# A nanobody against a Digenea importin N-terminal domain-containing protein

The starting design is a 112-residue nanobody (VHH) that lies across a mostly helical face of its target, an importin N-terminal domain-containing protein from Digenea. All structures and binding outcomes here come from computation, and none from measurement.

Target sequence: MDATAESVASAFAVVLGQEQGDRRLAEQRLTALEVLDSYPIVLANLTTDEQVAVGIRQLAAITLKQYVYNHWSETECPNFKPPQPSDEKPTTEL

Starting nanobody: EVQLVESGGGLVQAGGSLRLSCVASGITIEDNLIAWYRQPPGNERDWVATIFGEFIYYADSVKGRFTVSRDNAKNTLYLQMNSLEPEDTATYYCWDYFNNIWGQGTLVTVSS

This is the structural model for those sequences.
């Protein structure tokens, strides 16, 4: 597991309560990691890594799903289209 | 809009029990990571418990005394607090990790 994946997994373990730690610091670390271009790949790798605890893998999977939803129009994956929410009008039609 | 509303706090004698509720709107509690925190008077917020899917985690100080449960039909999270001690006195909050939303809190006072 590379250093970025270890950092995400450690922070997730603290967020879940699986390991003791400073939860505020863990959240700060995740905020910094979320801006890395490798972040979605790291989440995908964590999701499928059988050496990683199931709770951390599930959190990685849901976090990746939200990441993809929030970034579907970005140029890094132009053919990828995440699911839309049920309300398809982001602005009012007044 | 995501909103969390805690209730069920009150005054209880040491050794007693209370059940707190956290009613959510704008999210589905079953699909999210929700945590209970508490803030003792004059202190920082301390983590109490987390529920995420089928996983439930507790702080060492509350293990065996507190139980988290969820009613998906009511979109409500519960914290059953048994064998209460004066050091459990705090304002109890629920917290939604993904949206970073806190409830208003409900005060629990445990008298000796």
């Amino acid at each position: 597991m590379d250093a970025t994946a270890e950092s995400v997994a450690s922070a997730f373990a603290v967020v879940l309560g699986q390991e003791q730690g400073d939860r505020r610091l863990a959240e700060q670390r995740l905020t910094a990691l979320e801006v890395l271009d490798s972040y979605p790949i790291v989440l995908a790798n964590l999701t499928t890594d059988e050496q990683v605890a199931v709770g951390i893998r599930q959190l990685a999977a849901i976090t990746l799903k939200q990441y993809v939803y929030n970034h579907w129009s970005e140029t890094e994956c132009p053919n990828f289209k995440p699911p839309q929410p049920s309300d398809e009008k982001p602005t009012t039609e007044l | 809009e995501v909103q969390l509303v805690e209730s069920g706090g009150g005054l209880v004698q040491a050794g007693g029990s209370l059940r707190l509720s956290c009613v959510a709107s704008g999210i589905t509690i079953e699909d999210n990571l929700i945590a209970w925190y508490r803030q003792p008077p004059g202190n920082e917020r301390d983590w109490v418990a987390t529920i995420f899917g089928e996983f439930i985690y507790y702080a060492d100080s509350v293990k065996g005394r507190f139980t988290v449960s969820r009613d998906n039909a009511k979109n409500t999270l519960y914290l059953q607090m048994n064998s209460l001690e004066p050091e459990d006195t705090a304002t109890y909050y629920c917290w939604d990790y993904f949206n970073n939303i806190w409830g208003q809190g409900t005060l629990v006072t445990v008298s000796s």

Numbering runs sequentially along each chain and follows no antibody scheme. The binder's Leu33 (CDR1), Phe52 (CDR2), Tyr97 and Phe98 (CDR3) cover a hydrophobic patch formed by the target's Val15, Leu16, Leu59 and Ile62. Binder Thr50 hydrogen-bonds to the backbone of Leu16, and Tyr57 lies along the adjoining loop. From the framework, Tyr37 and Trp47 meet target Arg23, while Trp95 of CDR3 rests against target Glu27.

Each round makes replacements in the template, meaning the best design so far, and is judged against it.

## The CDR1 and CDR2 rim

Round 1 makes Asn32→Ser/Phe55→Leu. Asn32 has no stable contact with the target, while Phe55 lies against the target's Val54, Gly55 and Gln58. The model estimates that the pair boosts binding, and it becomes the template. Ser32 also stays clear of the target, and Leu55 touches only Val54. The large ring seems dispensable, but the contacts do not explain the gain, and neither replacement can be credited alone.

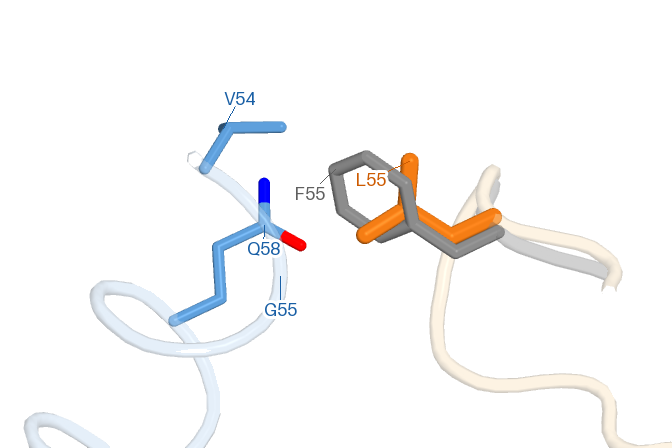
Phe55→Leu beside target Val54, Gly55 and Gln58, with the old side chain in gray, the new one in orange and target residues in blue. Only one of the repeated predictions is pictured each time, with dashes for its possible hydrogen bonds; the text counts only contacts that most of the models share.

Round 2 makes Asp31→Asn, at a residue that just grazes target Ile62. The resulting complex is likely about as tight as the template's, so the template stands. Asn31 finds no lasting partner. The aspartate's charge apparently contributes little from where it sits.

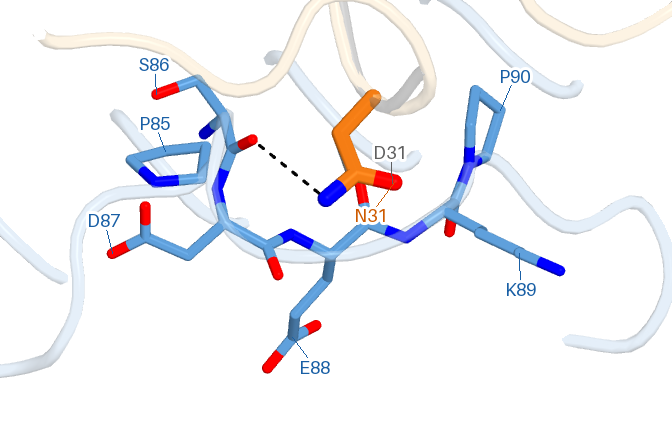
Asp31→Asn with target residues Pro85 to Pro90, the old binder superimposed on the new pose.

Round 3 makes Tyr57→Phe/Tyr97→Trp. Tyr57 covers the target's Leu16, Gly17 and Gln18, and Tyr97 sits on Val15 and Leu59. Against the template, this variant loses heavily on predicted affinity and is dropped. The model cannot place it reliably on the target. The larger indole may crowd position 97, or the hydroxyl removed at 57 may matter; the round cannot separate the two.

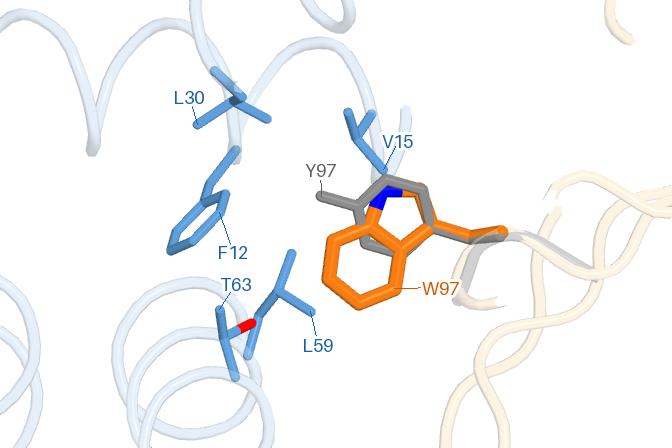
Tyr97→Trp near target Phe12, Val15, Leu30, Leu59 and Thr63, the variant superimposed on the earlier design's pose.

Round 4 makes Asp31→Glu/Gly53→Leu. Asp31 only brushes target Ile62, and Gly53 makes no persistent contact. Carrying both, the binder is expected to attach more firmly, and it becomes the template. Glu31 forms a salt bridge with target Lys65, and Leu53 leans on Gln58. An extra methylene plausibly brings the carboxylate within reach of the lysine, while leucine adds surface that glycine lacks. Either or both could account for the gain.

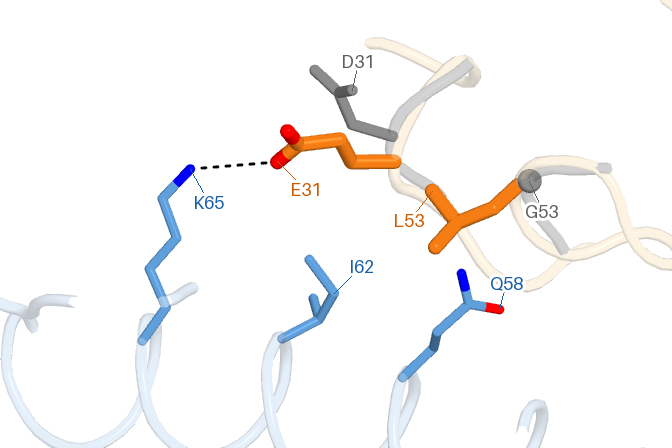
Asp31→Glu/Gly53→Leu with target Gln58, Ile62 and Lys65.

## CDR1 and the Val15 side of the patch

Round 5 makes Leu33→Met/Ala35→Asp. The binder's Leu33 nestles among target Val15, Leu16 and Leu59, and Ala35 lightly touches Arg23. Per the model, the pair probably lowers affinity, and it is discarded. The nanobody docks differently: Met33 meets the target's Arg29 and the target's own Leu33, while Asp35 forms a salt bridge with Arg29. That ion pair seems a poor trade for the original hydrophobic seat.

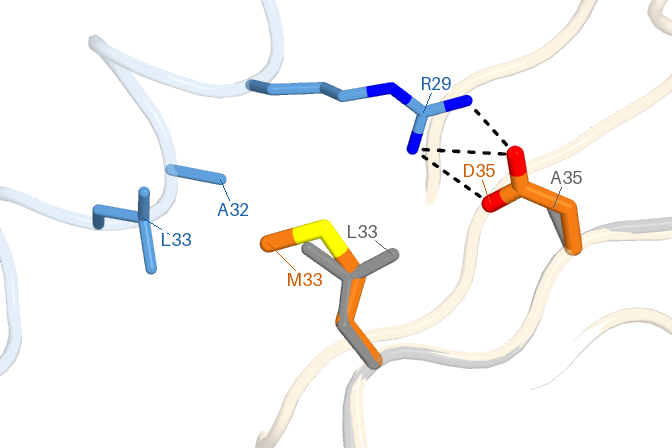
Leu33→Met/Ala35→Asp with target Arg29, Ala32 and Leu33, the old binder superimposed on the new pose.

Round 6 makes Thr28→Asp, at a position with no regular target contact. With this replacement, predicted affinity stays about where it was, and the template is kept. Asp28 is likewise out of reach, which probably explains the indifference. A hydrogen bond that the template's Thr50 makes to target Arg23 disappears at no evident cost.

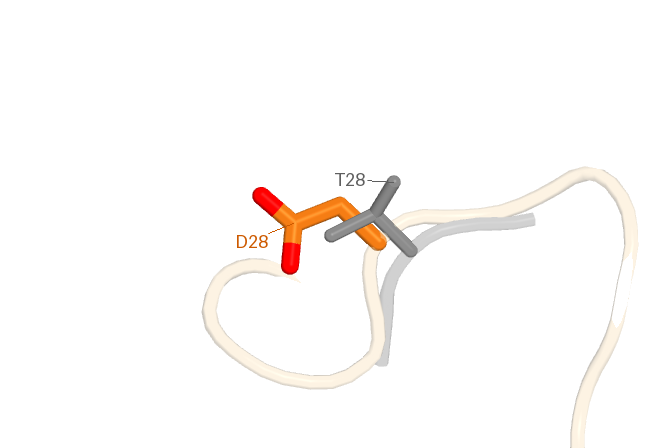
Thr28→Asp, with no target residue near enough to be drawn.

Round 7 makes Leu53→Phe/Tyr97→Phe. Leu53 rests on target Gln58, and Tyr97 by now touches Leu30 as well as Val15 and Leu59. The model estimates that the pair greatly diminishes binding, so it is not kept. Phe53 lies against Ile62 instead of Gln58, and Phe97 retains the tyrosine's neighbors. These contacts hardly explain so large a drop, which could stem from the bulk at 53 or the missing hydroxyl at 97.

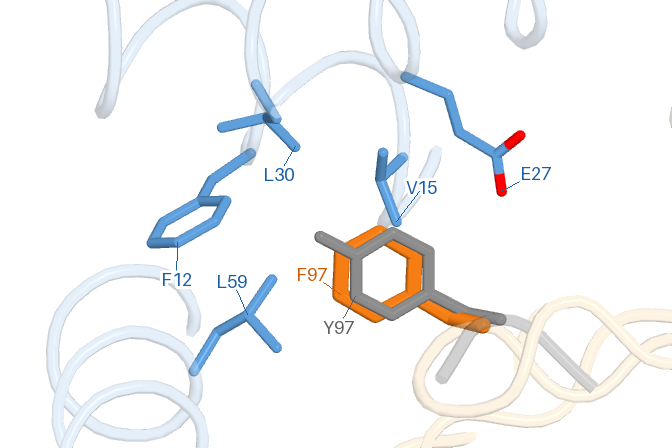
Tyr97→Phe among target Phe12, Val15, Glu27, Leu30 and Leu59.

Round 8 makes Leu33→Ile/Tyr97→Phe, altering two binder residues that both sit on target Val15 and Leu59. The complex is likely far looser than with the template, and the variant is set aside. No dependable pose emerges. Isoleucine branches closer to the backbone than leucine and may fit the patch badly. Phe97 is shared with round 7, which casts suspicion on it, though neither round tests it alone.

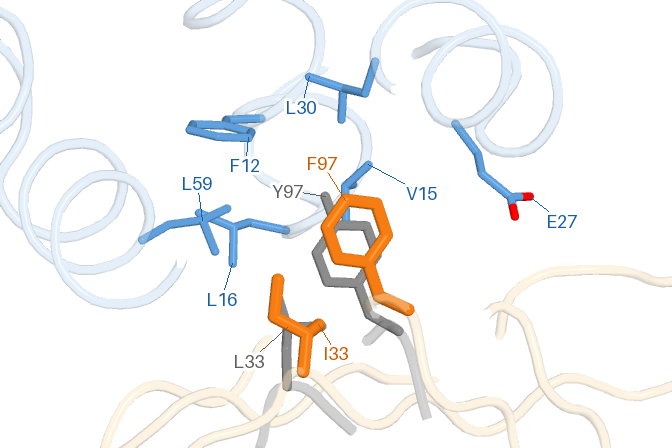
Leu33→Ile/Tyr97→Phe with target Phe12, Val15, Leu16, Glu27, Leu30 and Leu59.

## The helix from Gln58 to Gln66

Round 9 makes Phe98→Pro. The ring of Phe98 spans the target's Leu59, Ile62, Thr63 and Gln66. Against the template, the variant falls far behind on predicted affinity and is dropped. Pro98 only skims Gln66, and the pose shifts. Binder Tyr37 and Thr50 lose their hydrogen bonds to Arg23, and Thr50 also loses its bond to the Leu16 backbone. Proline is short and restricts the backbone, so it may both fall short of the helix and distort CDR3.

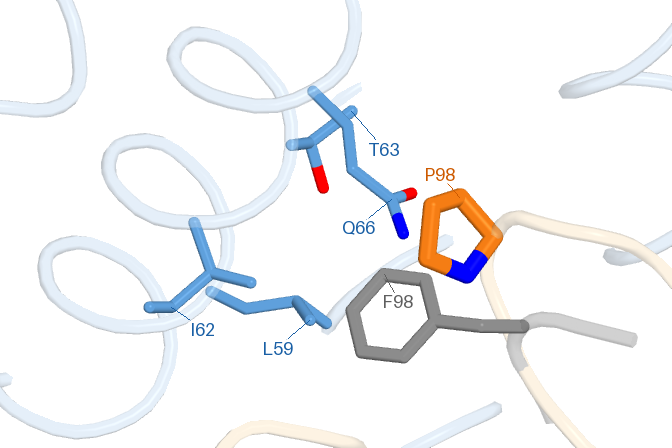
Phe98→Pro facing target Leu59, Ile62, Thr63 and Gln66.

Round 10 makes Phe52→Leu. Phe52 sits centrally, against target Leu16, Gln58, Leu59 and Ile62. Carrying leucine, the binder is predicted to attach less firmly, and the template stays. Leu52 no longer reaches Ile62, which binder Leu53 picks up. The Glu31 salt bridge to Lys65 is lost, as are the contacts of binder Leu33 with Val15 and Tyr97 with Leu30. The smaller side chain probably underfills the site and lets its neighbors slip.

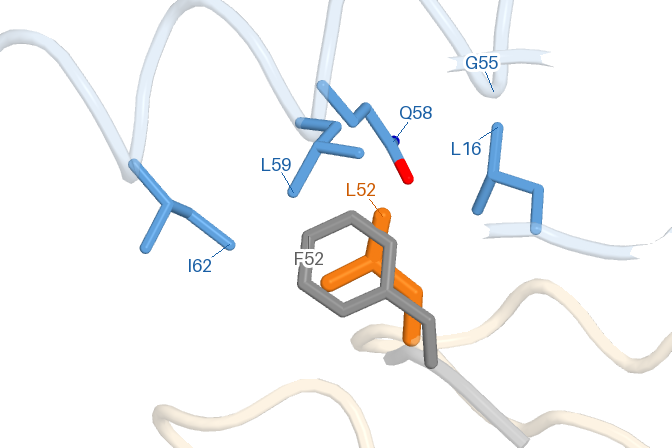
Phe52→Leu among target Leu16, Gly55, Gln58, Leu59 and Ile62.

Round 11 makes Leu53→Lys/Leu55→Phe. The two leucines touch target Gln58 and Val54, respectively. Per the model, the pair probably lowers affinity sharply, and it is not adopted. Lys53 lies along Gln58 and Ile62, and Phe55 recovers its starting contacts. However, the Glu31 salt bridge, Tyr37's packing against Arg23 and Thr50's bond to the Leu16 backbone all go. A positive charge may be unwelcome beside hydrophobic Ile62 and near Lys65, though the restored ring could share the blame.

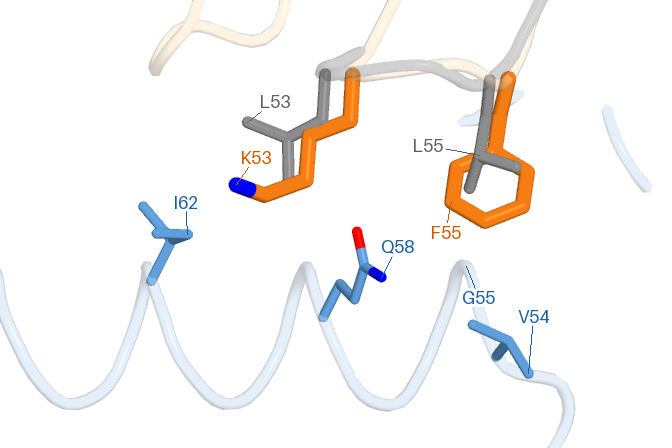
Leu53→Lys/Leu55→Phe with target Val54, Gly55, Gln58 and Ile62.

Round 12 makes Glu31→Asp/Phe52→Leu, changing both the partner of target Lys65 and the ring between Leu16 and Ile62. With these replacements, affinity will probably decrease, so the template is unchanged. Asp31 merely grazes Ile62, seemingly too short for the salt bridge. Leu52 keeps all the ring's neighbors this time, but surrounding contacts reshuffle, and binder Leu33 again leaves Val15. Since Leu52 alone lowers predicted affinity, the loss need not come from Asp31.

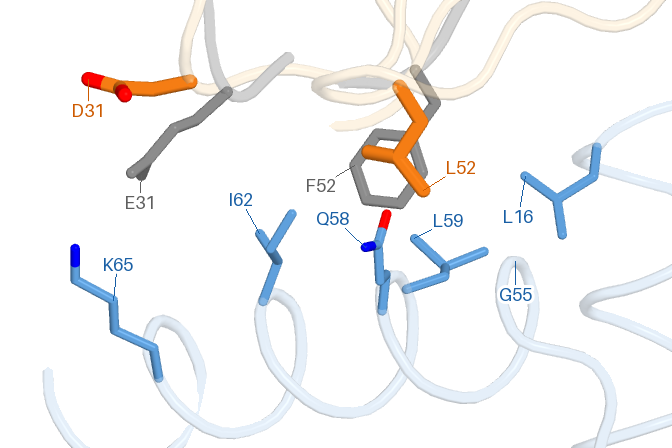
Glu31→Asp/Phe52→Leu with target Leu16, Gln58, Leu59, Ile62 and Lys65.

Round 13 makes Phe52→Asn/Leu55→Ile. Phe52 covers the middle of the hydrophobic patch, and Leu55 touches target Val54 at its edge. The model estimates that the pair severely weakens binding, and it is discarded. The variant has no well-defined placement. A small polar amide among leucines is the likelier cause, although the effect of Ile55 is not isolated.

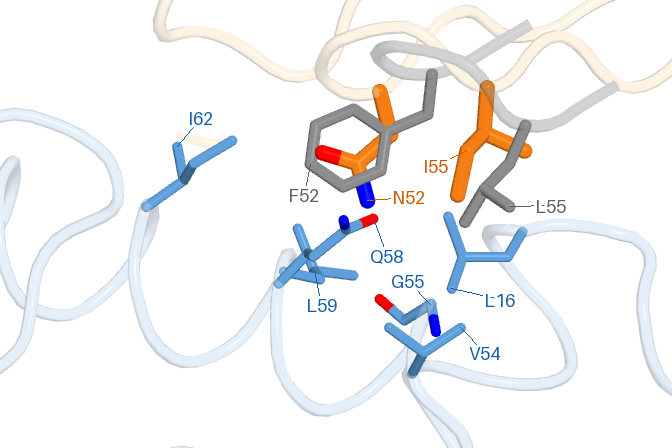
Phe52→Asn/Leu55→Ile with target Leu16, Val54, Gln58, Leu59 and Ile62.

## The rings of CDR2 and CDR3

Round 14 makes Phe98→His, at the ring that contacts target Leu59, Ile62, Thr63 and Gln66. The complex is likely tighter than with the template, and this variant takes its place. His98 gives up Leu59 and Ile62 but stays against Thr63 and Gln66 and hydrogen-bonds to Thr63. Framework Glu44 gains a salt bridge with target Arg24, while Tyr37's packing on Arg23, Thr50's bond to Arg23 and Leu55's contact with Val54 lapse. Histidine probably suits this polar end of the site because it is still a flat ring yet can also hydrogen-bond.

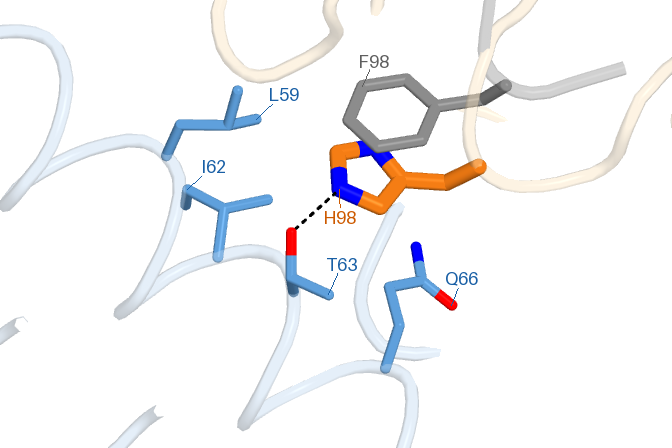
Phe98→His facing target Leu59, Ile62, Thr63 and Gln66.

Round 15 makes Phe52→Trp, at the ring surrounded by target Leu16, Gln58, Leu59 and Ile62. Against the template, the variant loses by a wide margin on predicted affinity and is dropped. The model settles on no trustworthy pose. The indole is presumably too large, and together with leucine and asparagine it suggests a site closely matched to phenylalanine.

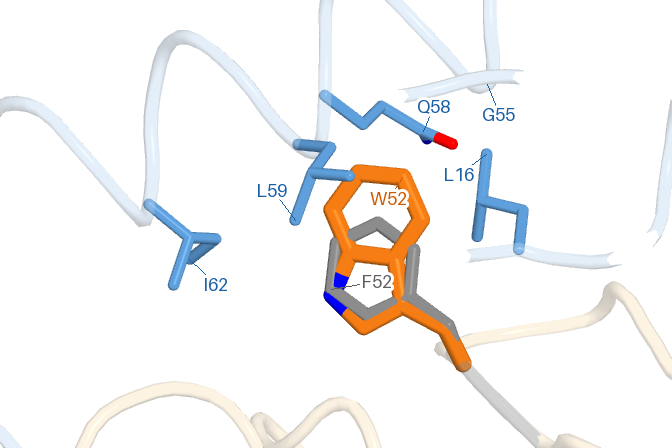
Phe52→Trp near target Leu16, Gln58, Leu59 and Ile62, the variant superimposed on the earlier design's pose.

Round 16 makes Tyr97→Lys, where the tyrosine lies on target Val15, Leu30 and Leu59. Carrying lysine, the binder is expected to attach much less firmly, and the template is retained. Lys97 keeps Val15 and forms a salt bridge with Glu27, but leaves both leucines. The ion pair apparently cannot make up for the tyrosine's close fit.

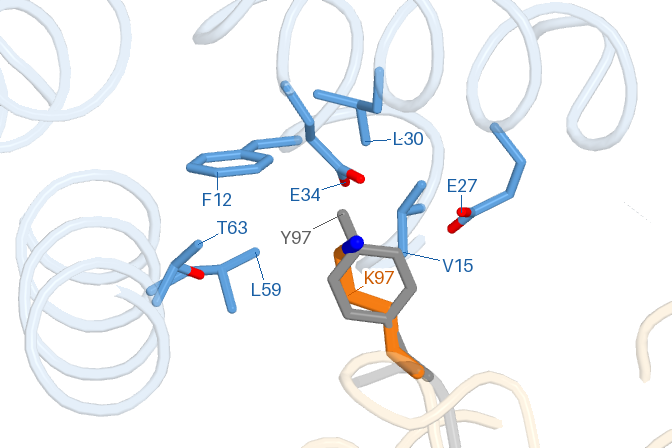
Tyr97→Lys with target Val15, Glu27, Leu30 and Leu59.

## The whole interface

The best design overall comes from round 14 and carries Asp31→Glu/Asn32→Ser/Gly53→Leu/Phe55→Leu/Phe98→His. It is predicted to bind far better than the starting design, and its interface is modelled with confidence.

Final nanobody: EVQLVESGGGLVQAGGSLRLSCVASGITIEESLIAWYRQPPGNERDWVATIFLELIYYADSVKGRFTVSRDNAKNTLYLQMNSLEPEDTATYYCWDYHNNIWGQGTLVTVSS

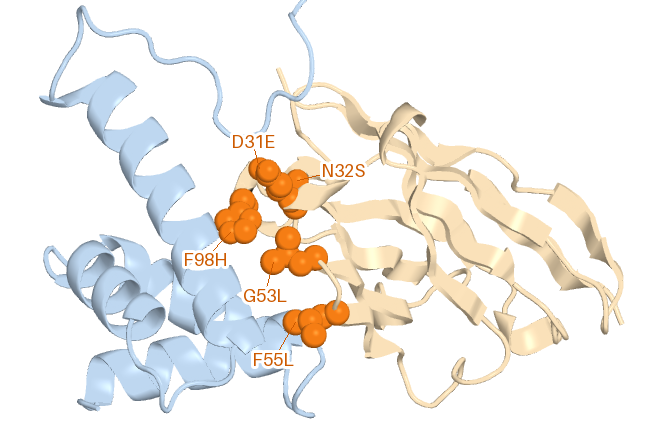
The whole final complex, with the target in pale blue, the binder in pale orange and the side chains that differ from the start as orange spheres.

## What the target wants

The predictions favor a closely fitted hydrophobic center, with the binder's Leu33, Phe52 and Tyr97 covering the target's Val15, Leu16, Leu30, Leu59 and Ile62. Position 52 prefers phenylalanine to both smaller and larger side chains. Every variant lacking Tyr97 is predicted to bind far worse, and neither variant lacking Leu33 holds up, although most of these carry a second replacement.

Around that center, the predictions favor polar groups that can reach a partner: histidine at 98 for target Thr63 and, on paired evidence, glutamate at 31 for Lys65. Leucines at 53 and 55 also arrive in favorable pairs. Binder Tyr37 and Trp47 at Arg23, Glu44 at Arg24, Asp60 at Gln20, Trp95 at Glu27, and Thr50 and Tyr57 at Leu16 complete the interface, though none is tested alone.

The predictions argue against proline at 98 and, less certainly, lysine or phenylalanine at 53. They also give no reward for a salt bridge gained at the expense of hydrophobic contact in the center, or for a charge placed out of the target's reach.